# Nanobody mutations against a DUF2513 domain-containing protein

The target is a DUF2513 domain-containing protein from Pseudomonadaceae: MRRDMELIRVIMLKLEDWDKSPSSIISSPDIGEDFPIEGFTPEQVEYHYKLIVDKGWIDTGGFPVRFGYFYFRALTDEGHDFVDSVRDEEVWAMTRDGAKKAGTFTLDLLGQLAKGFAKKQIEKHTGIEL

The starting nanobody, numbered sequentially like the target, is: QVQLQESGGGLVQAGGSLRLSCTTSGLTSRIAVVSWFRQAPGEEREFVGAIFWKDGITDYADSVKGRFTISRDNAKNTFYLQMNSLKTEDTAVYYCAALVRSADNRFEVDEYWGQGTQVTVSS

Co-folded model of the target and the binder:
């Protein structure tokens, strides 16, 4: 199954916006069916959730992911860094375009690009060199 | 509210076997998964294995796979960790934990932990 960078961003934004206590855990036996995302199949959602877990962008409470079972307690610091960067549409556009120009896409590359472009946006708007 | 109580820990020689029990009480009809974790001194708590309530499927950490088996006895509200072919590196405090669904939101769970039971494997 091909990675989709728009789906990664949409999942991460939705996880940040989840109205829950930070200490509680969301659990579903079938994330793709229980939390559908328009324009994507349940299987695509499940696969991209697994990529996000494996990258370490979400805290599952230590419970393993298994056959569409997911657990979500909170974003990790690294997961927050990604979301904070790509919430801005200009940063996201630059990040997406950078990944396209590189001709490849991994979550590691996407995260590095998002961080770099977010830094450049701050420097542009503030005049402060980071 | 769910309460968990581990028992069956103790001293055992390497190559031996031990069975831990986790007795549950309270709102047990909402349990989604029961898991075993362990923690050796100076180490982080690590996942050992789990049993999923709905389908009874089990999963294990690679370090214990083939040696440990999780089972349940619904009549006694008890979960077991059967530990075979024990090694000295299995020495730890063993915890059982449950994820319990909220009454108000079927996707939200709360975690409950037992107090732990010591397992010591001597050479």
């Amino acid at each position: 199954m091909r990675r989709d960078m728009e789906l990664i961003r949409v999942i991460m934004l939705k996880l940040e916006d989840w109205d829950k206590s930070p200490s509680s855990i969301i659990s579903s036996p079938d994330i793709g069916e229980d939390f559908p995302i328009e324009g994507f199949t349940p299987e695509q959602v499940e696969y991209h959730y697994k990529l996000i877990v494996d990258k370490g962008w979400i805290d599952t409470g230590g419970f393993p992911v298994r056959f569409g079972y997911f657990y979500f307690r909170a974003l990790t610091d690294e997961g927050h860094d990604f979301v904070d960067s790509v919430r801005d549409e200009e940063v996201w556009a630059m990040t997406r375009d950078g990944a396209k120009k590189a001709g490849t896409f991994t979550l590691d590359l996407l995260g590095q690009l998002a961080k770099g472009f977010a830094k450049k946006q701050i420097e542009k708007h503030t005049g402060i060199e980071l | 509210q769910v309460q968990l109580q581990e028992s069956g820990g103790g001293l055992v020689q390497a190559g031996g076997s031990l069975r831990l029990s986790c007795t549950t009480s309270g709102l047990t009809s909402r349990i989604a998964v029961v898991s075993w974790f362990r923690q050796a001194p100076g180490e982080e708590r690590e996942f050992v294995g789990a049993i999923f309530w709905k389908d009874g499927i089990t999963d294990y950490a690679d370090s214990v796979k083939g040696r440990f088996t999780i089972s349940r006895d619904n009549a006694k509200n008890t979960f077991y960790l059967q530990m075979n072919s024990l090694k000295t590196e299995d020495t730890a405090v063993y915890y059982c934990a449950a994820l319990v669904r909220s009454a108000d939101n079927r996707f939200e769970v709360d975690e409950y932990w037992g107090q732990g039971t010591q397992v010591t494997v001597s050479s």

All structures and outcomes here come from computation, and none has been measured in an experiment.

1. What happens with valine in place of Leu99 and leucine in place of Phe107, both in the nanobody's CDR3 loop? Computed binding goes down. In the starting design, Leu99 rests against the target's Phe63 and Tyr71, while Phe107 lies against its Asp34 and Phe35 and forms a backbone hydrogen bond with its Ser27. Smaller side chains may fill these sites less well, but the model cannot place this candidate reliably.

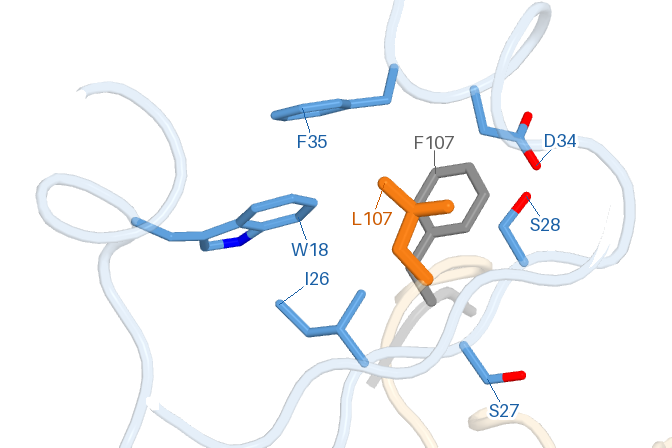
Leucine in place of Phe107, with the old side chain gray, the new one orange and target residues, including Ser27, Asp34 and Phe35, blue. Throughout, dashed lines are the polar contacts of just the one model drawn; the text counts only contacts that most of the models share.

2. What does methionine in place of Leu99 do alone? The candidate is less likely to bind, by the model, and its position on the target is uncertain. Methionine is hydrophobic too, but longer and unbranched, so leucine's shape may matter beside the target's Phe63 and Tyr71.

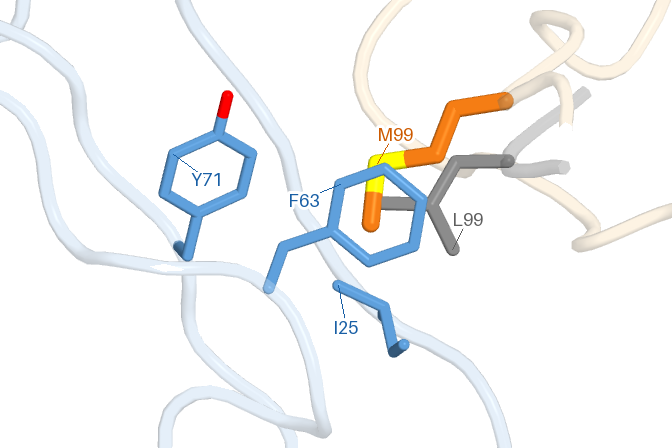
Methionine in place of Leu99, near target Ile25, Phe63 and Tyr71.

3. How does lysine in place of Val33, in CDR1, fare with tryptophan in place of Phe107? Computed binding falls. Val33 only grazes the target's Tyr71, and lysine brings a charge toward that aromatic surface, while tryptophan enlarges the ring beside the target's Phe35. Either could be responsible, and no dependable structure emerges to tell them apart.

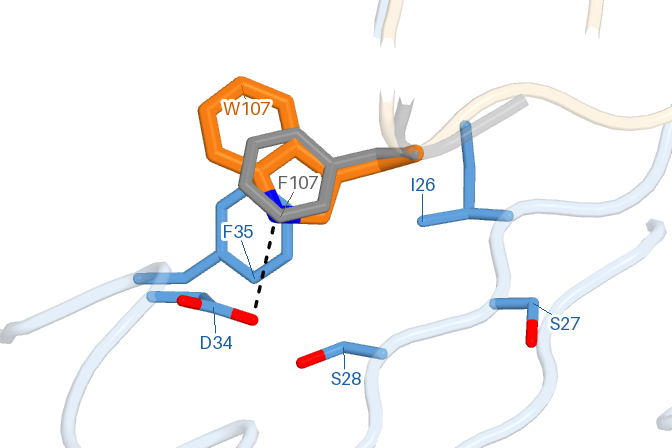
Tryptophan in place of Phe107, near target Ser27, Asp34 and Phe35.

4. What follows from tyrosine in place of Ile57, in CDR2, and tyrosine in place of Phe107? The model makes this candidate less likely to bind. Ile57 leans on the target's Arg66, and Phe107 on its Asp34 and Phe35. Each site receives a polar hydroxyl, but the new contacts are too uncertain to explain the loss.

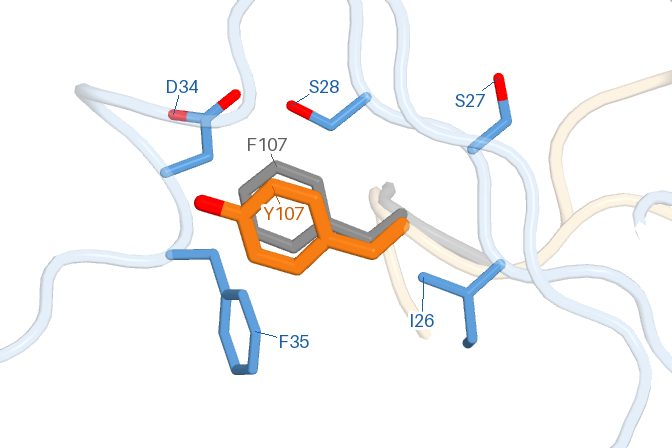
Tyrosine in place of Phe107, near target Ser27, Asp34 and Phe35.

5. What about threonine in place of Val33 and isoleucine in place of Leu99? Down goes computed binding, with no trustworthy arrangement of the complex. Both mutations roughly preserve size near the target's Tyr71, but threonine adds polarity and isoleucine branches closer to the backbone. Matching size is apparently not enough.

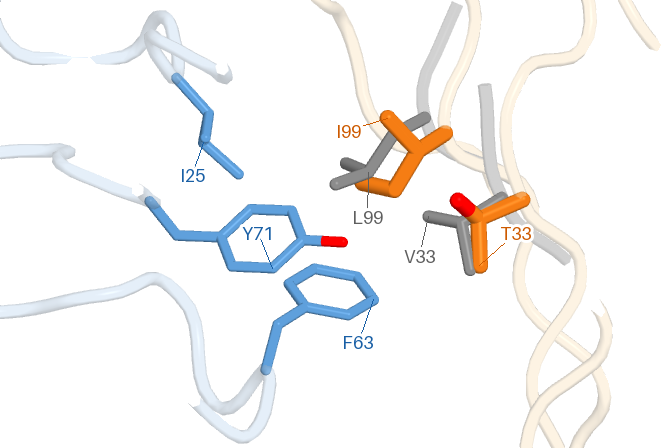
Isoleucine in place of Leu99 and threonine in place of Val33, near target Ile25, Phe63 and Tyr71.

6. What is the effect of proline in place of Leu99 with leucine in place of Phe107? Computed binding stays about level, and the starting design remains the parent sequence. Proline stiffens the backbone and offers less side chain to the target's Phe63 and Tyr71. The candidate cannot be placed with confidence, so contacts do not explain the tie.

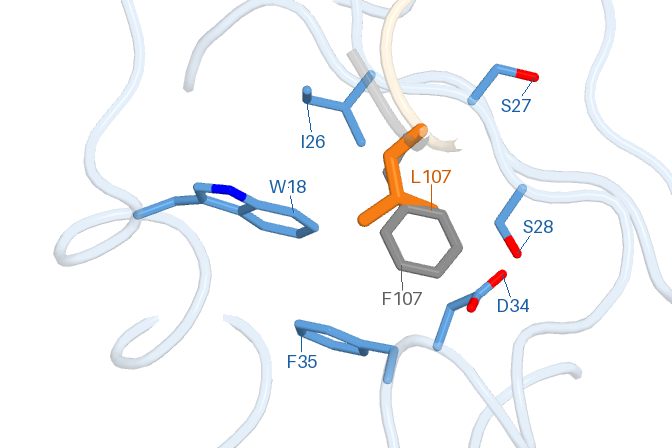
Leucine in place of Phe107, near target Ile26, Asp34 and Phe35.

7. How do leucine in place of Val33 and glutamine in place of Glu111, in CDR3, perform together? Computed binding goes up, and this candidate becomes the parent sequence. Where valine just brushed the target's Tyr71, the longer Leu33 reaches its Phe63, as the nanobody's framework residue Phe47 now does too. Gln111 gives up glutamate's salt bridge to the target's Arg73 and settles against its Ile25. Better hydrophobic packing plausibly outweighs the lost charge pair, though neither mutation is tested alone.

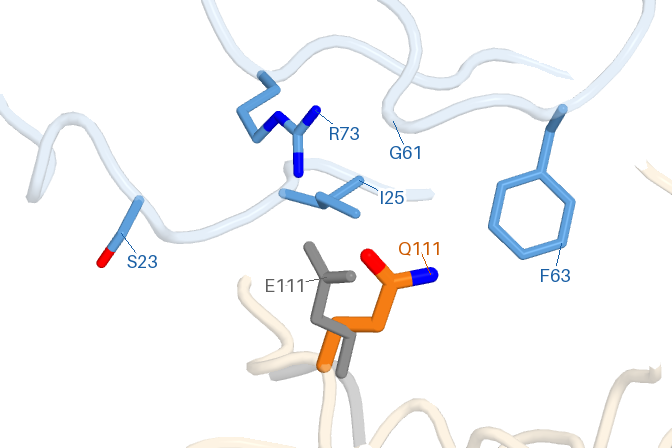
Glutamine in place of Glu111, near target Ile25, Gly61 and Arg73.

8. What comes of methionine in place of Leu99 and leucine in place of Val109, also in CDR3? Computed binding drops sharply. In the parent sequence, Val109 sits against the target's Ile25 and hydrogen-bonds with it, backbone to backbone. The candidate has no reliable structure. Methionine is a suspect, having lowered the prediction alone, but Leu109 may contribute.

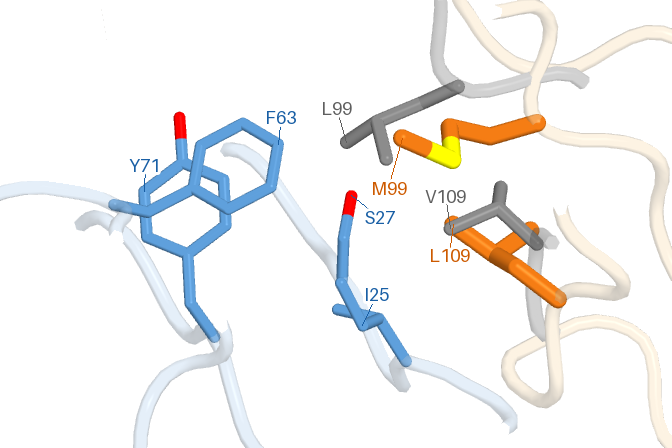
Leucine in place of Val109 and methionine in place of Leu99, near target Ile25, Ser27, Phe63 and Tyr71.

9. What does valine in place of Phe107 do by itself? By the model, the candidate is more likely to bind, and it becomes the parent sequence. Val107 keeps the backbone bond to the target's Ser27 and the contact with Asp34, trading Phe35 for Ile26. Next door, the nanobody's Glu108 gains packing against the target's Lys20 and a hydrogen bond to its Ser21 backbone. Valine favors extended backbones and may help this loop settle along the target's strand.

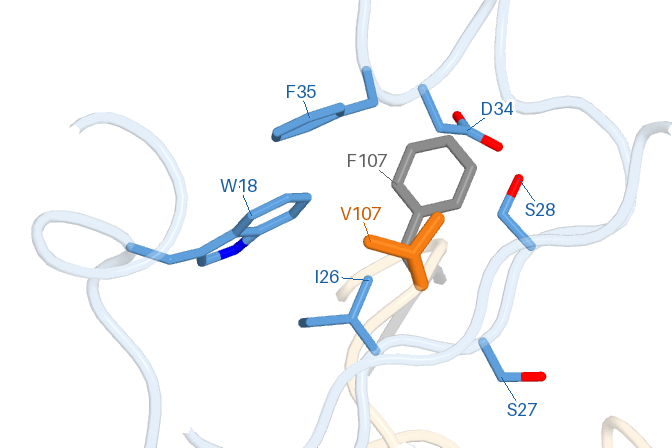
Valine in place of Phe107, near target Ile26, Ser27, Asp34 and Phe35.

10. How does tyrosine in place of Phe52, in CDR2, combine with glutamate in place of Val109? Computed binding declines. Tyr52 keeps phenylalanine's contact with the target's Tyr69, adds Ser28 and Pro29, and hydrogen-bonds to Tyr71. Glu109 retains the backbone bond to the target's Ile25 but exchanges packing there for a hydrogen bond to Ser27. Meanwhile, the nanobody's Val107 loses its hold on the target's Ser27 and Asp34, and its Arg106 loses a salt bridge to Asp34. The new polar contacts seem not to repay this loosening of CDR3.

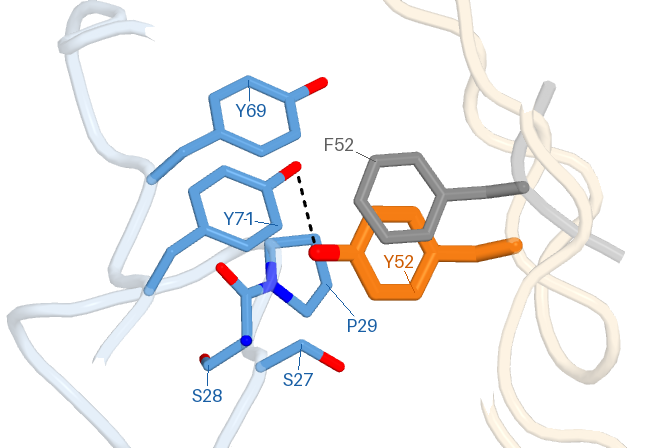
Tyrosine in place of Phe52, near target Ser28, Pro29, Tyr69 and Tyr71.

11. What changes with valine in place of Ile57 and tyrosine in place of Asp59, both in CDR2? Computed binding holds about steady, and the parent sequence stays. Neither residue at position 57 touches the target consistently. Tyr59 still lies against the target's Arg66, but swaps aspartate's salt bridge there for a hydrogen bond to its Tyr71, perhaps an even trade.

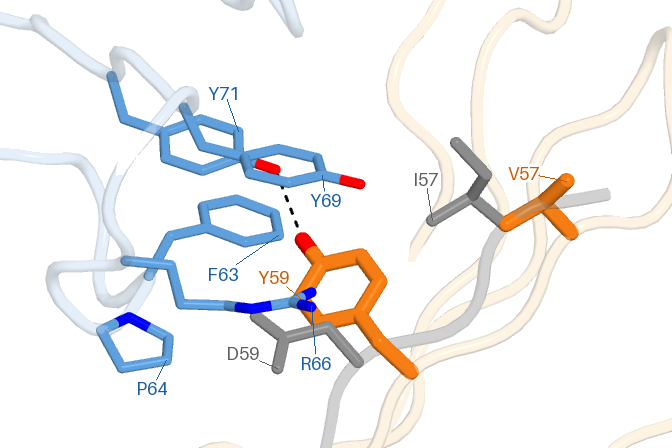
Tyrosine in place of Asp59 and valine in place of Ile57, near target Arg66, Tyr69 and Tyr71.

12. What results from glycine in place of Ser35, in CDR1, and leucine in place of Asp59? The candidate is less likely to bind, according to the model. Glycine loses serine's faint contact with the target's Phe63, and Leu59 stays against its Arg66 without the salt bridge. The nanobody's Gln111 gains hydrogen bonds to the target's Gly61 backbone and Arg73, apparently too little compensation. Unlike tyrosine, leucine finds no new partner, though glycine's flexibility could also be costly.

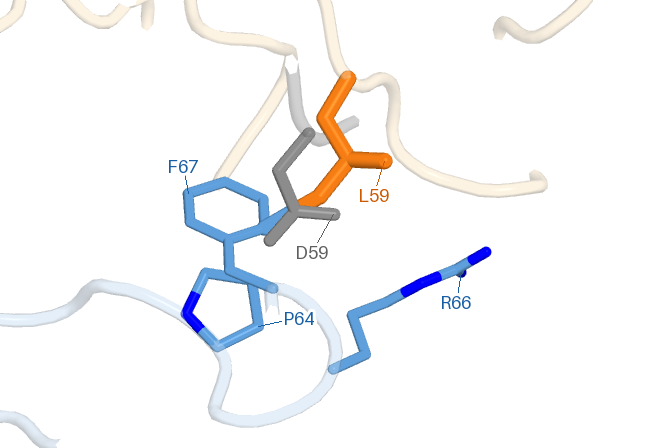
Leucine in place of Asp59, near target Pro64, Arg66 and Phe67.

13. How does the model treat tryptophan in place of Asp59 with phenylalanine in place of Val109? Computed binding rises, and both mutations enter the parent sequence. Trp59 forfeits the salt bridge but spreads across the target's Phe63, Pro64, Arg66 and Tyr71, a surface suited to a broad aromatic ring. Phe109 keeps the backbone bond to the target's Ile25 while shifting its packing to Ser27. The nanobody's Leu99 also reaches Ile25, and its Gln111 bonds to the target's Gly61 backbone. Tryptophan's coverage is an attractive explanation, but its share is not isolated.

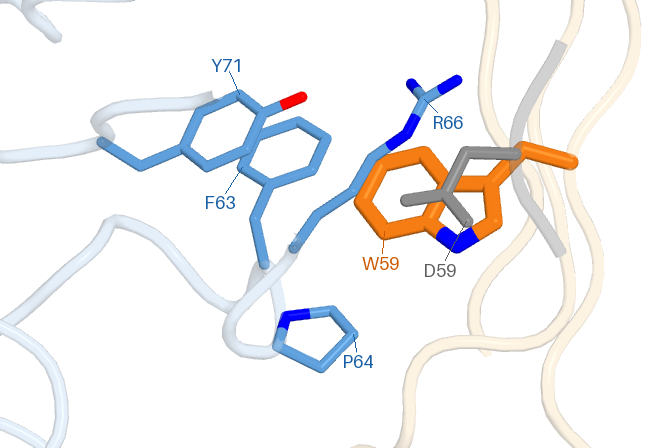
Tryptophan in place of Asp59, near target Phe63, Pro64, Arg66 and Tyr71.

14. What about methionine in place of Ile57 and phenylalanine in place of Val107? The model finds this candidate more likely to bind, making it the parent sequence. Met57 skims the target's Arg66 and Tyr69, where isoleucine had no lasting contact. The restored Phe107 leaves the target's Ile26 for Phe35, keeping Ser28, Asp34 and the Ser27 backbone bond, although the nanobody's Arg106 loses its salt bridge to Asp34. Since valine did better earlier, either the preference depends on the surrounding residues or methionine supplies the gain.

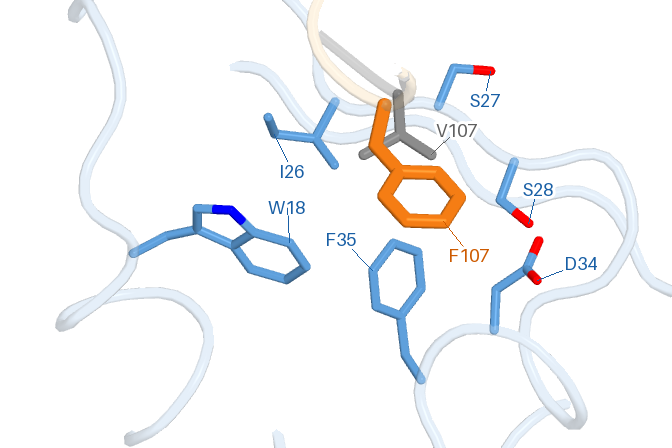
Phenylalanine in place of Val107, near target Ser27, Ser28, Asp34 and Phe35.

15. What do phenylalanine in place of Leu99 and methionine in place of Phe107 bring? Computed binding goes down steeply. The pair adds bulk where Leu99 meets the target's Phe63 and removes the ring beside its Phe35. With no credible placement for the candidate, the cause remains open.

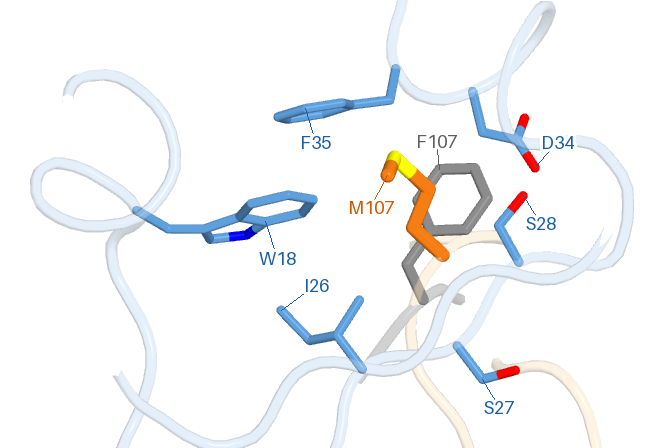
Methionine in place of Phe107, near target Ser28, Asp34 and Phe35.

16. How does tryptophan in place of Leu33 go with phenylalanine in place of Leu99? This candidate is far less likely to bind, by the model. Like the leucines, both rings touch the target's Phe63, and Phe99 adds its Ile25. However, the nanobody's Phe52 leaves the target's Tyr69, and its Gln111 loses Ile25 and Gly61, bonding to the target's Ser23 backbone instead. Crowding around Phe63 may push neighboring residues out of position.

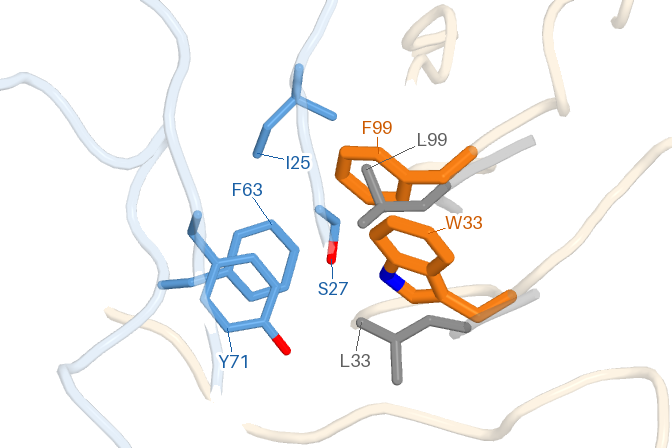
Phenylalanine in place of Leu99 and tryptophan in place of Leu33, near target Ile25, Phe63 and Tyr71.

17. What happens with glutamine in place of Glu108 and glutamate in place of Gln111, both in CDR3? There is a large fall in computed binding. Gln108 keeps the target's Ser24 and Ile26 but loses its Lys20 and the Ser21 backbone bond. Glu111 stays against the target's Ile25 and regains the Arg73 salt bridge, but loses the bond to Gly61, whose carbonyl needs a donor such as glutamine. The negative charge seems better placed near Lys20, though either mutation could drive the loss.

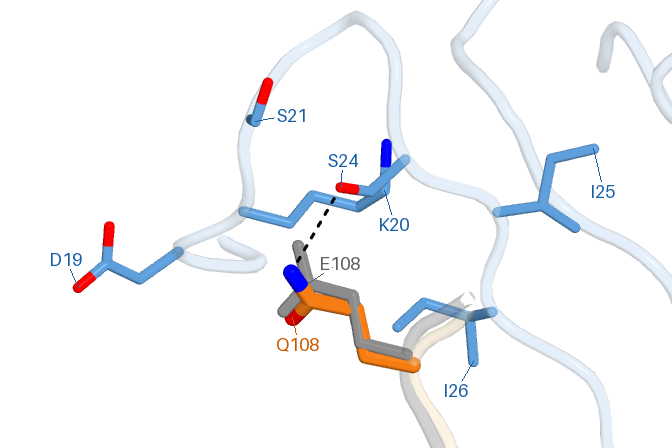
Glutamine in place of Glu108, near target Lys20, Ser21, Ser24 and Ile26.

The best design overall is candidate 14, with a confidently modelled interface and computed binding far above the start. It carries the mutations to Leu33, Met57, Trp59, Phe109 and Gln111: QVQLQESGGGLVQAGGSLRLSCTTSGLTSRIALVSWFRQAPGEEREFVGAIFWKDGMTWYADSVKGRFTISRDNAKNTFYLQMNSLKTEDTAVYYCAALVRSADNRFEFDQYWGQGTQVTVSS

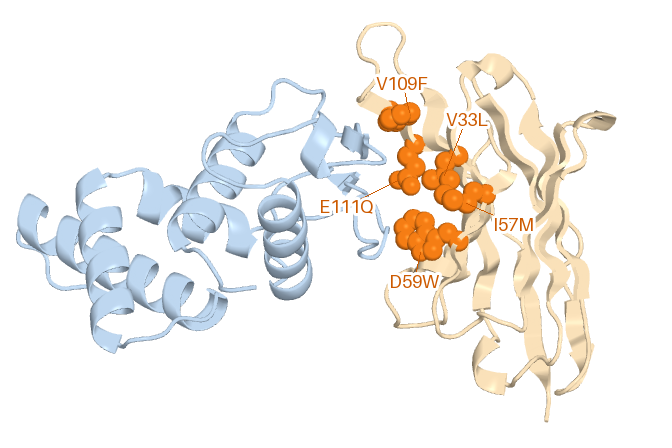
The final complex, with the target pale blue, the nanobody pale orange and side chains that differ from the start as orange spheres.

The predictions favor a nanobody that surrounds the target's Phe63 with hydrophobic side chains: leucines at 33 and 99, the framework's Phe37 and Phe47, and a broad aromatic at 59 that also covers the target's Pro64, Arg66 and Tyr71. Nearby, the nanobody's Phe52 rests on the target's Tyr69.

They also favor a CDR3 that pairs with the target's strand, through backbone bonds from position 107 to Ser27 and from 109 to Ile25. Phenylalanine or valine serves at both positions, depending on context. Glutamate suits 108, beside the target's Lys20, Ser21 and Ser24, while glutamine at 111 can bond to its Gly61 and Arg73.

By the model, it is best to avoid replacing Leu99, crowding the target's Phe63 with large rings at 33 and 99, or adding polar contacts at the expense of the strand pairing. Salt bridges to the target's Asp34, Arg66 and Arg73 each appear expendable when other contacts take their place.